Biochemist: The surface this antibody Fv covers takes in part of a helix, the loop after it and a strand of a DUF4286 domain-containing protein from Tardibacter chloracetimidivorans.

The target sequence is: MGTFKLIALSNPVEGKDEEFNAWYADEHVADILAIPGIRHAERFRLATEKGKYKYLAVYEIEADDVNVPLTELRRRLRSGEIVLSESMQQDDVLLGAYATI

The starting design is: VH: EVQLVESGAEVKKPGASVKVSCKASGYTSAYDRIHWVRQAPGQRLEWMGWIVPHTGATKYSQKFQDRVTITRDTSASTAYMELSSLRSEDTAIYYCARQELILDDDVWKLKLTSLEYWGQGTLVTVSS VL: QSALTQPASVSGSPGQSITISCTGTSSDIGDRDYVSWFQQHPGKAPKLMLYDVSKRPSGVSSRFSGSKSGNTASLTISGLQAEDEADYYCSSTTNVNEWVFGGGTKLTVL

Co-folded model of the target and the binder:
Amino acid sequence: MGTFKLIALSNPVEGKDEEFNAWYADEHVADILAIPGIRHAERFRLATEKGKYKYLAVYEIEADDVNVPLTELRRRLRSGEIVLSESMQQDDVLLGAYATI
Amino acid sequence: EVQLVESGAEVKKPGASVKVSCKASGYTSAYDRIHWVRQAPGQRLEWMGWIVPHTGATKYSQKFQDRVTITRDTSASTAYMELSSLRSEDTAIYYCARQELILDDDVWKLKLTSLEYWGQGTLVTVSS
Amino acid sequence: QSALTQPASVSGSPGQSITISCTGTSSDIGDRDYVSWFQQHPGKAPKLMLYDVSKRPSGVSSRFSGSKSGNTASLTISGLQAEDEADYYCSSTTNVNEWVFGGGTKLTVL
Repeated sequence: MGTFKLIALSNPVEGKDEEFNAWYADEHVADILAIPGIRHAERFRLATEKGKYKYLAVYEIEADDVNVPLTELRRRLRSGEIVLSESMQQDDVLLGAYATI
Repeated sequence: EVQLVESGAEVKKPGASVKVSCKASGYTSAYDRIHWVRQAPGQRLEWMGWIVPHTGATKYSQKFQDRVTITRDTSASTAYMELSSLRSEDTAIYYCARQELILDDDVWKLKLTSLEYWGQGTLVTVSS
Repeated sequence: QSALTQPASVSGSPGQSITISCTGTSSDIGDRDYVSWFQQHPGKAPKLMLYDVSKRPSGVSSRFSGSKSGNTASLTISGLQAEDEADYYCSSTTNVNEWVFGGGTKLTVL
């Protein structure tokens, strides 16, 4: 059993911050948390004037093998079980999983 | 293997409408986009719009938004482009093209690809 | 949004190098890295030659290269061959999910 953080860095489409944040909070987080092994979500906004990504989401993962929940995440993205809003810029979303030291 | 097969050539009169189909074969992700691009004889490529077949979400070029409707039939893996109120200057080849949403394993990025896969083109001729 | 600006034509001799420019704005080229280049032979659909400014799809010759400086992207074709004679289009995406093409450049190989 290992403990990990899943981070997601993304941007809204220009002018769509309100729609993006509503979708993210009301629908997207729940879709991610529905993946077995992923729990606890916290969202952040870029605090400085410059940076490539305006929003950050951090999730906790508890799993024996981190690739199990990550493989399921990929499957649900591909199948459309995770519904992506057109208010999110889909041309550059950065994901990462990090183990606890 | 991805293939896009468009419907056959059409001859139309001014004021009519035309509906061109684009059937995708092979593997399709839920958030791929089908684009419509036209080319009048001797002219440049013009982007008309796209659809996400899974959700039905669309985006239209400002030039065409009043006359174009892009739809889909998910059970047939087919997208459609309908252009209304046809004029002689709408005589063109109409292409569909596929943009994919991928998760790159090496860098863990979700990104949209460019237009690698194109239909063969559908000639629409508008003449009186 | 207007079309991206390309020269109407360029020419070169077999074995030479040529460069085709594609100029836009900060919202389509300058602040974005999604420039693509398409080759089109008469009667055929466009073929993707470069994407993300400088990346080649599998099967595209390394003679084709791309770069960007400011609001101008460039396609360079080295070692020109007769089959390179075609129309070339640049494209990009905008910050509002629109697609834009350049006006096209006819390449003649003399």

How do they meet?

Structural biologist: Every structure and binding effect here is computed, not measured. Numbering runs sequentially along each chain. Heavy-chain CDR1 and CDR2 cover target Arg78 to Glu86, while heavy-chain CDR3 reaches target Arg74 and pairs its backbone with target Val93 and Leu95. The light-chain loops meet target Glu14, Gln89 and Asp91. Each candidate is made from, and compared with, the best design so far, the incumbent.

Biochemist: What does heavy-chain p.His54Gln do?

Structural biologist: It is predicted to bind worse and is dropped. The histidine in CDR2 rests against target Gly80, whereas glutamine finds no lasting contact. A flat ring probably covers the exposed backbone of a glycine better than a flexible amide does. Heavy-chain Leu103 also loses its backbone hydrogen bond to target Arg74.

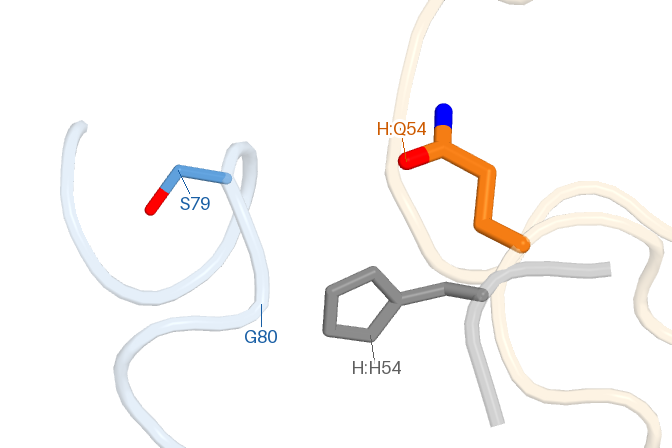
Heavy-chain p.His54Gln is shown with the old side chain in gray, the new one in orange, and target Ser79 and Gly80 in blue. In every panel, a dashed line is a polar contact in that particular model; the text goes by what most predictions agree on, which may be fewer bonds.

Biochemist: And heavy-chain p.Tyr31Phe/p.Leu110Pro?

Structural biologist: The modelled interaction gets far weaker, so the starting design stays. No reliable pose emerges, leaving only the old contacts to reason from. Tyr31 hydrogen-bonds to the backbone of target Ile82 and Leu84, and phenylalanine lacks its hydroxyl. Leu110 pairs backbone to backbone with target Val93, and proline has no amide hydrogen to donate. Either change, or both, could be responsible.

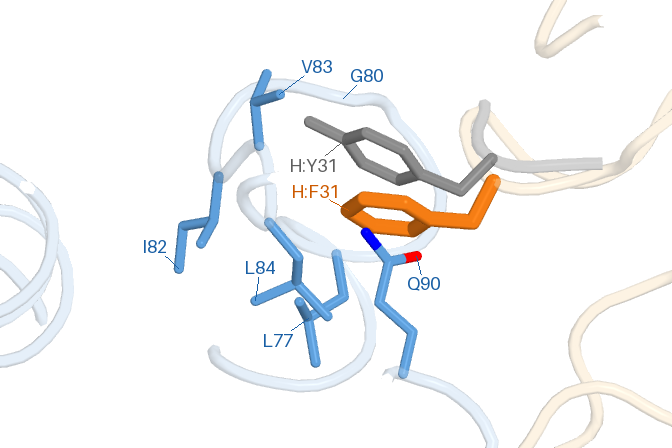
Heavy-chain p.Tyr31Phe is shown with target residues including Gly80, Ile82, Val83 and Leu84.

Biochemist: How does light-chain p.Thr93Asp fare?

Structural biologist: This candidate is predicted to bind far worse and is discarded. The threonine in CDR3 only grazes target Asp91. The new complex cannot be placed with confidence, but repulsion between neighbouring carboxylates is a plausible cause.

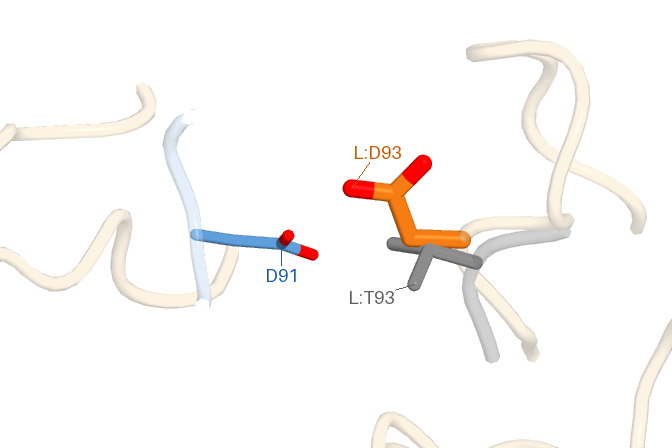
Light-chain p.Thr93Asp is shown with target Asp91.

Biochemist: What about heavy-chain p.Ser29Tyr?

Structural biologist: Predicted binding is about the same, so serine stays. Tyrosine lies against target Arg78, which serine scarcely reaches, and heavy-chain Leu101 gains contact with target Gln90. However, heavy-chain Tyr31 loses its hydrogen bond to the backbone of target Ile82, so gains and losses may cancel.

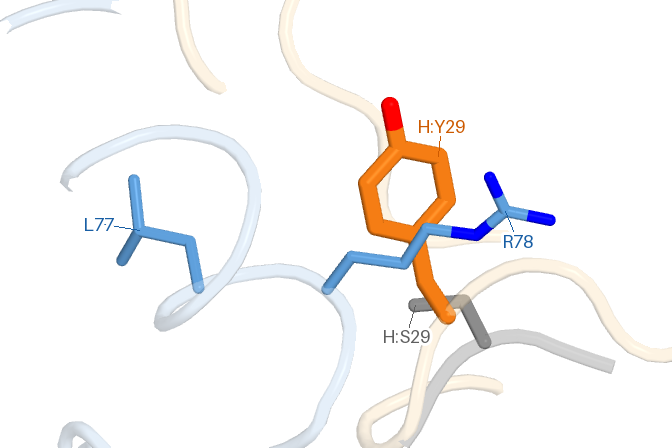
Heavy-chain p.Ser29Tyr is shown with target Leu77 and Arg78.

Biochemist: What happens with light-chain p.Tyr34Ser?

Structural biologist: The modelled interaction gets stronger, and this becomes the incumbent. The tyrosine in CDR1 presses on target Asp91 and bonds to its backbone, while serine hardly touches it, so the local contacts do not explain the gain. Removing bulk may let neighbours settle: light-chain Arg32 now hydrogen-bonds to target Gln89, and heavy-chain Leu101 meets target Gln90. Hydrogen bonds are lost too, from heavy-chain Tyr31 to target Ile82 and from light-chain Asn95 to target Glu14.

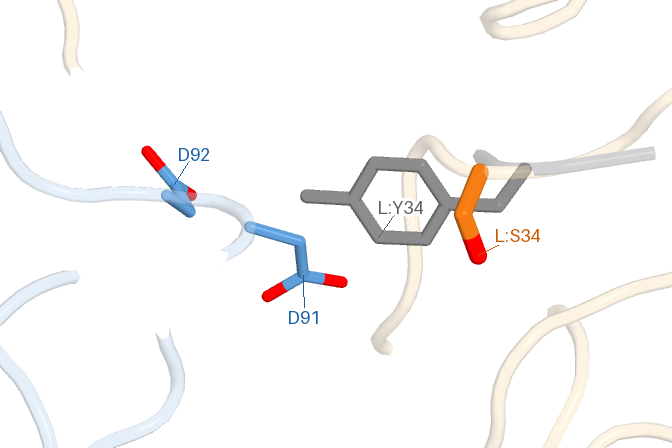
Light-chain p.Tyr34Ser is shown with target Asp91 and Asp92.

Biochemist: And heavy-chain p.Lys109Tyr?

Structural biologist: That is predicted to bind worse, so lysine is retained. Although it sits near the like charge of target Lys52, it forms a salt bridge with target Asp92. Tyrosine trades both for contact with target Leu94, and heavy-chain Trp50 comes away from target Glu86. The salt bridge seems to be worth more than relief from the repulsion.

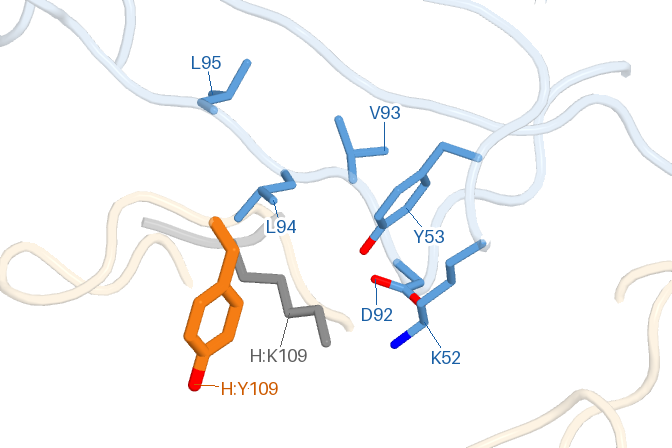
Heavy-chain p.Lys109Tyr is shown with target residues including Lys52, Asp92 and Leu94.

Biochemist: What does heavy-chain p.Leu103Glu give?

Structural biologist: A weaker modelled interaction, and the incumbent stands. Glutamate keeps leucine's contact with target Arg74 and adds a salt bridge. Nearby packing shifts, with heavy-chain Trp50 losing target Glu86 and heavy-chain Leu101 losing target Gln90. Heavy-chain Asp105 already pairs with that arginine, so another carboxylate may not repay the cost of shedding its water.

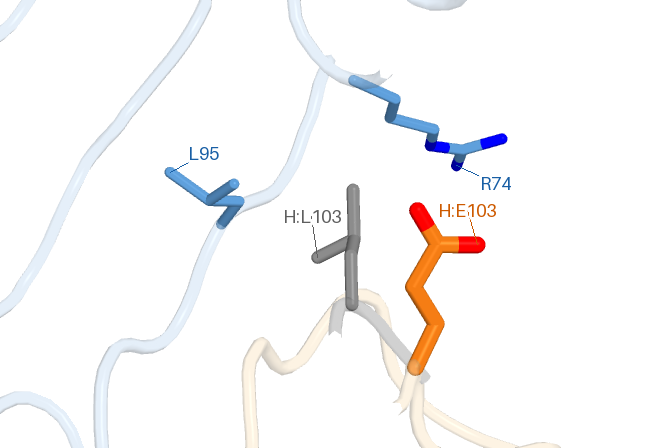
Heavy-chain p.Leu103Glu is shown with target Arg74 and Leu95.

Biochemist: How about heavy-chain p.Tyr31Gln/p.Leu103Phe?

Structural biologist: The pair is predicted to bind better, and both changes are carried forward. Tyr31 touches target Val83 and Leu84 and bonds to the latter's backbone. Glutamine still touches Leu84 but bonds to the backbone of target Leu77 and Ile82, a role suited to an amide that can both donate and accept. Phenylalanine keeps the contact with target Arg74 and extends to target Leu95. Heavy-chain His54 also regains target Gly80. Since the changes arrive together, neither can take the credit alone.

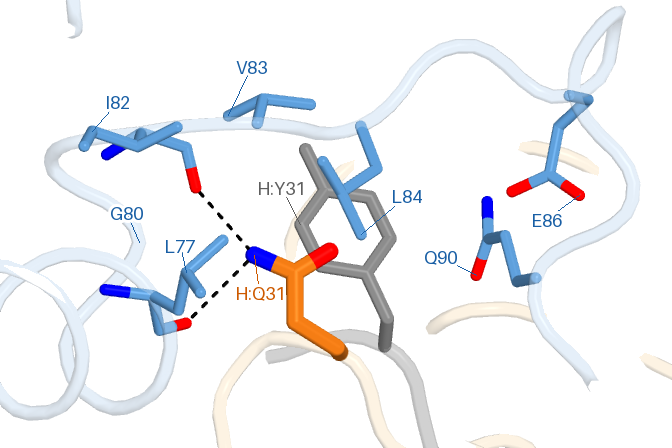
Heavy-chain p.Tyr31Gln is shown with target residues including Leu77, Ile82, Val83 and Leu84.

Biochemist: What comes of light-chain p.Asn97Gln?

Structural biologist: The modelled interaction is essentially unchanged, and asparagine remains. The longer amide exchanges contact with target Val13 for a hydrogen bond to target Gln89. Light-chain Arg32 meanwhile loses its own bond to Gln89, so one partner may simply be replacing another.

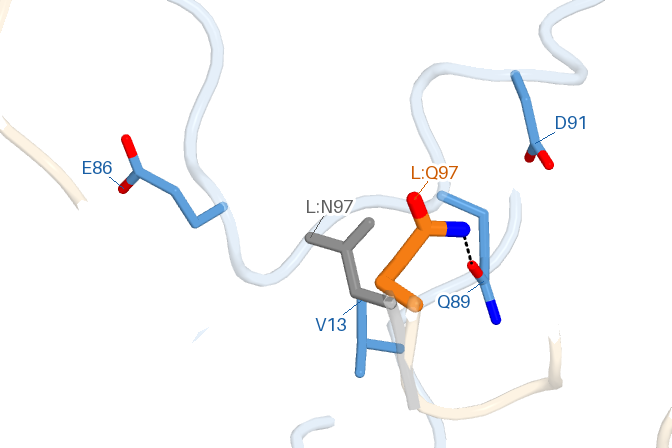
Light-chain p.Asn97Gln is shown with target Val13, Glu86, Gln89 and Asp91.

Biochemist: And heavy-chain p.Ser29Asn?

Structural biologist: It is predicted to bind about as well as the incumbent, which stays. Like tyrosine, asparagine makes fuller contact with target Arg78 than serine does. Merely covering more of that arginine appears to add little.

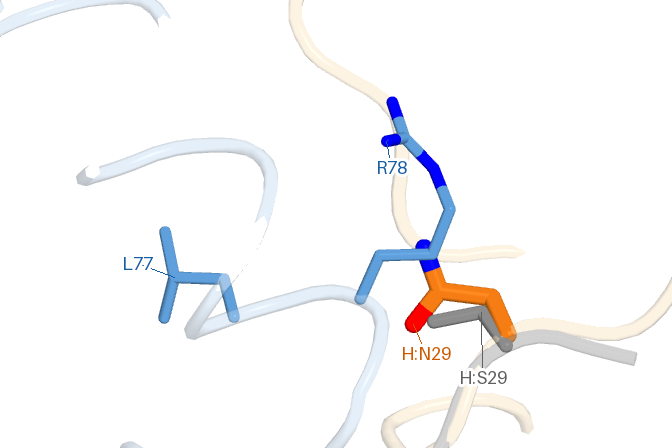
Heavy-chain p.Ser29Asn is shown with target Leu77 and Arg78.

Biochemist: How does heavy-chain p.Arg33Asn/p.Phe103Glu fare?

Structural biologist: It is predicted to bind far worse, and neither change is kept. Arg33 forms a salt bridge with target Glu86, whereas asparagine has no stable partner. Glutamate at 103 again pairs with target Arg74, but it gives up target Leu95, and heavy-chain Asp105 loses its own bridge to that arginine. Glutamate is already unfavourable here on its own, and removing Arg33 probably adds to the damage, though their shares cannot be separated.

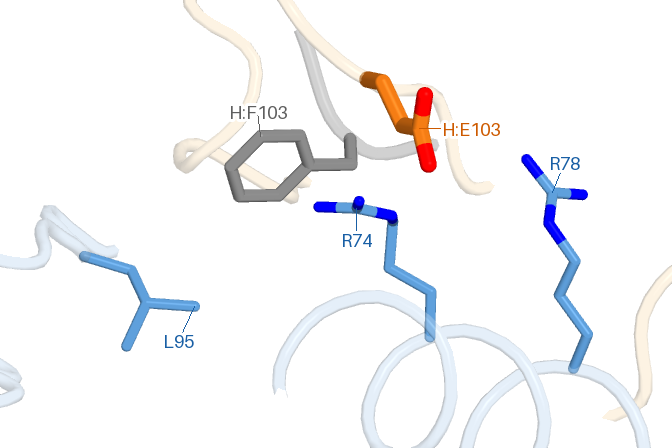
Heavy-chain p.Phe103Glu is shown with target Arg74, Arg78 and Leu95.

Biochemist: What about heavy-chain p.Ala57Tyr/p.Leu110Tyr?

Structural biologist: The modelled interaction gets weaker, so both are set aside. Position 57 touches target Glu86 with either side chain. Tyrosine at 110 spreads over target Leu77, Leu84, Val93 and Leu95, but leucine's backbone pairing with Val93 disappears, as does that of heavy-chain Trp108 with Leu95. The larger ring may prise CDR3 off the strand, although the change at 57 could also contribute.

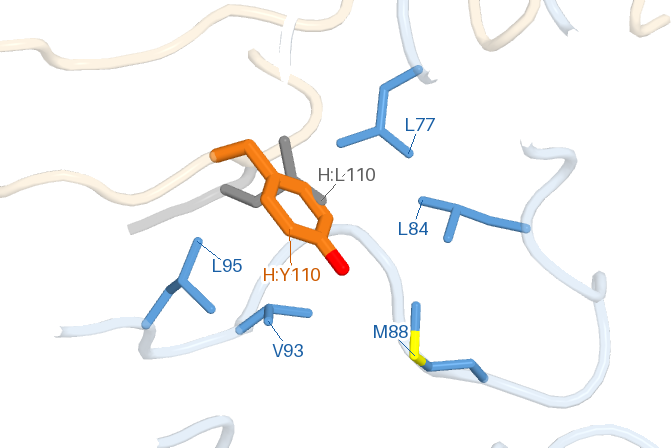
Heavy-chain p.Leu110Tyr is shown with target Leu77, Leu84, Met88, Val93 and Leu95.

Biochemist: And heavy-chain p.Trp108Asn?

Structural biologist: This candidate is predicted to bind better and takes over as incumbent. Asparagine gives up tryptophan's packing against target Leu70 and Leu95, keeps the backbone bond with Leu95 and sits against target Gly96. Heavy-chain Phe103 shifts from target Leu95 to Arg78, and hydrogen bonds appear from heavy-chain Arg33 to target Gln90 and from light-chain Ser34 to target Asp91. A smaller residue may let the loop lie more comfortably along the strand.

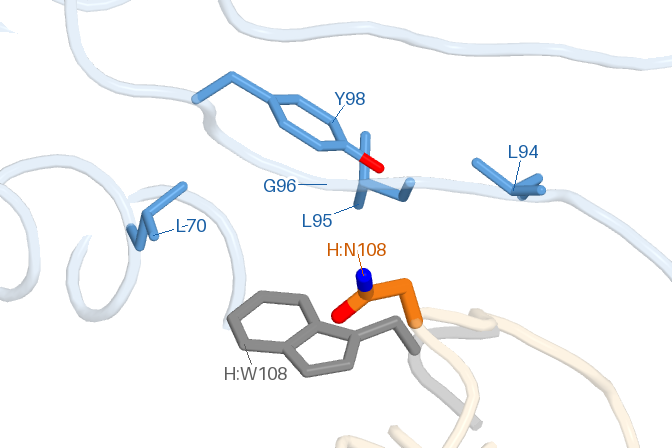
Heavy-chain p.Trp108Asn is shown with target residues including Leu70, Leu95 and Gly96.

Biochemist: What does heavy-chain p.Thr55Leu do?

Structural biologist: It weakens the modelled interaction, so threonine stays. Leucine leans on target Val83, which threonine only brushes, but heavy-chain Gln31 loses both its packing and its hydrogen bond at target Leu84. Extra bulk in CDR2 seems to disturb a more useful contact next door.

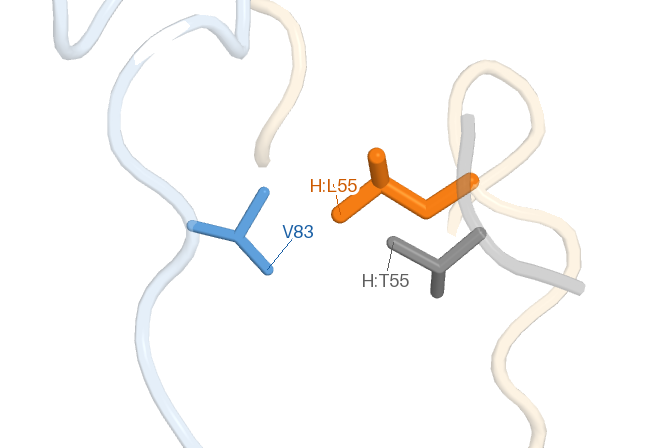
Heavy-chain p.Thr55Leu is shown with target Val83.

Biochemist: How about heavy-chain p.Asn108Phe?

Structural biologist: It is predicted to bind worse, and asparagine is kept. The ring reaches target Leu70, Arg74 and Leu95, but the backbone bond with Leu95 goes, along with bonds from heavy-chain Gln31 to target Leu84 and heavy-chain Arg33 to target Gln90. Tryptophan can keep that backbone pairing and still trails asparagine, so aromatic bulk here may also affect how the wider interface seats.

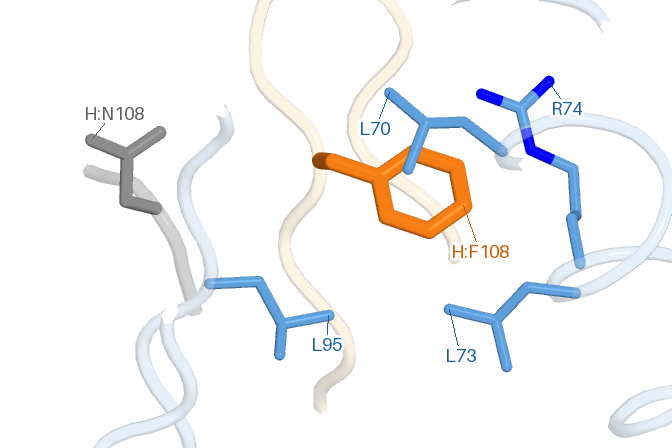
Heavy-chain p.Asn108Phe is shown with target Leu70, Leu73, Arg74 and Leu95, the old binder being overlaid on the new pose.

Biochemist: What happens with light-chain p.Thr93Ile/p.Asn97Val?

Structural biologist: The modelled interaction gets weaker, and the incumbent holds. Position 93 contacts target Asp91 either way. In this incumbent, Asn97 hydrogen-bonds to the backbone of target Glu86, Met88 and Gln90, which valine's side chain cannot do, and valine instead rests on target Val13 and Gln89. Losing those bonds is a likely cause, but the change is not isolated.

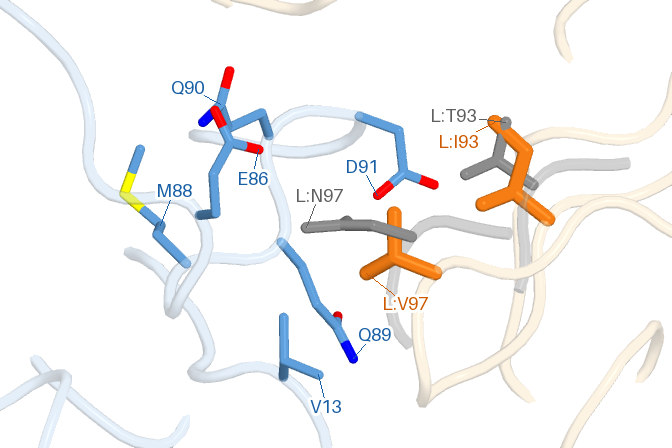
Light-chain p.Thr93Ile/p.Asn97Val is shown with target Val13, Glu86, Met88, Gln89, Gln90 and Asp91.

Biochemist: And heavy-chain p.Ser29Arg?

Structural biologist: That candidate is predicted to bind worse and is dropped. Serine by now sits against target Arg78, while arginine makes only glancing contact. Light-chain Ser34 also loses its hold on target Asp91, despite some new packing elsewhere. Since uncharged tyrosine and asparagine are tolerated in earlier candidates, repulsion between the arginines is a reasonable inference.

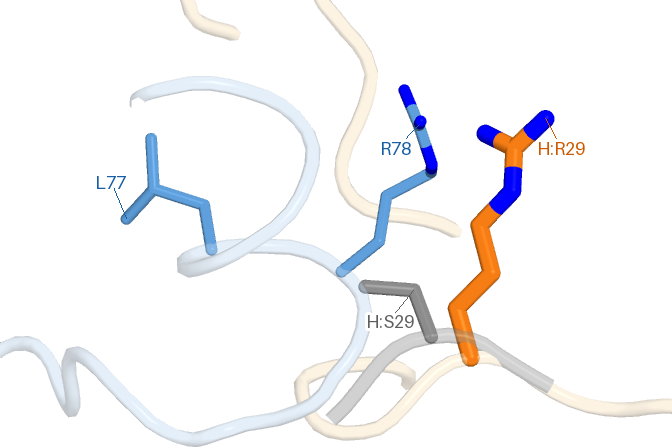
Heavy-chain p.Ser29Arg is shown with target Leu77 and Arg78.

Biochemist: Which design is best overall?

Structural biologist: The one carrying heavy-chain p.Tyr31Gln/p.Leu103Phe/p.Trp108Asn and light-chain p.Tyr34Ser. It is predicted to bind far better than the start, and its interface is modelled with confidence.

Its sequence is: VH: EVQLVESGAEVKKPGASVKVSCKASGYTSAQDRIHWVRQAPGQRLEWMGWIVPHTGATKYSQKFQDRVTITRDTSASTAYMELSSLRSEDTAIYYCARQELIFDDDVNKLKLTSLEYWGQGTLVTVSS VL: QSALTQPASVSGSPGQSITISCTGTSSDIGDRDSVSWFQQHPGKAPKLMLYDVSKRPSGVSSRFSGSKSGNTASLTISGLQAEDEADYYCSSTTNVNEWVFGGGTKLTVL

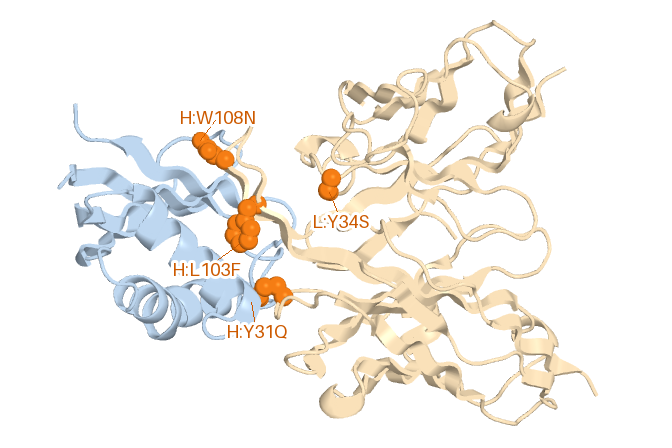
The whole final complex is shown with the target in pale blue, the binder in pale orange and the side chains that differ from the start as orange spheres.

Biochemist: So what does this target want from a binder?

Structural biologist: The predictions favor hydrogen bonds to its exposed backbone. Along the strand, that means a compact asparagine at heavy-chain 108 and leucine at 110, pairing with target Leu95 and Val93. From the helix end through the loop, it means amides at heavy-chain 31 and light-chain 97. Phenylalanine at heavy-chain 103 covers the target helix at Arg74, Leu77 and Arg78, though its benefit appears only together with heavy-chain Gln31.

They also favor a small residue at light-chain 34, histidine at heavy-chain 54, and keeping the salt bridges from heavy-chain Arg33, Asp105 and Lys109 to target Glu86, Arg74 and Asp92, respectively.

They disfavor like charges beside target Arg78 or Asp91, glutamate at heavy-chain 103, and bulk at heavy-chain 55 or 108. Proline and tyrosine at heavy-chain 110 are suspect too, although each appears only in a pair. On this surface, extra packing tends to lower predicted binding when it displaces hydrogen bonds to the target's backbone.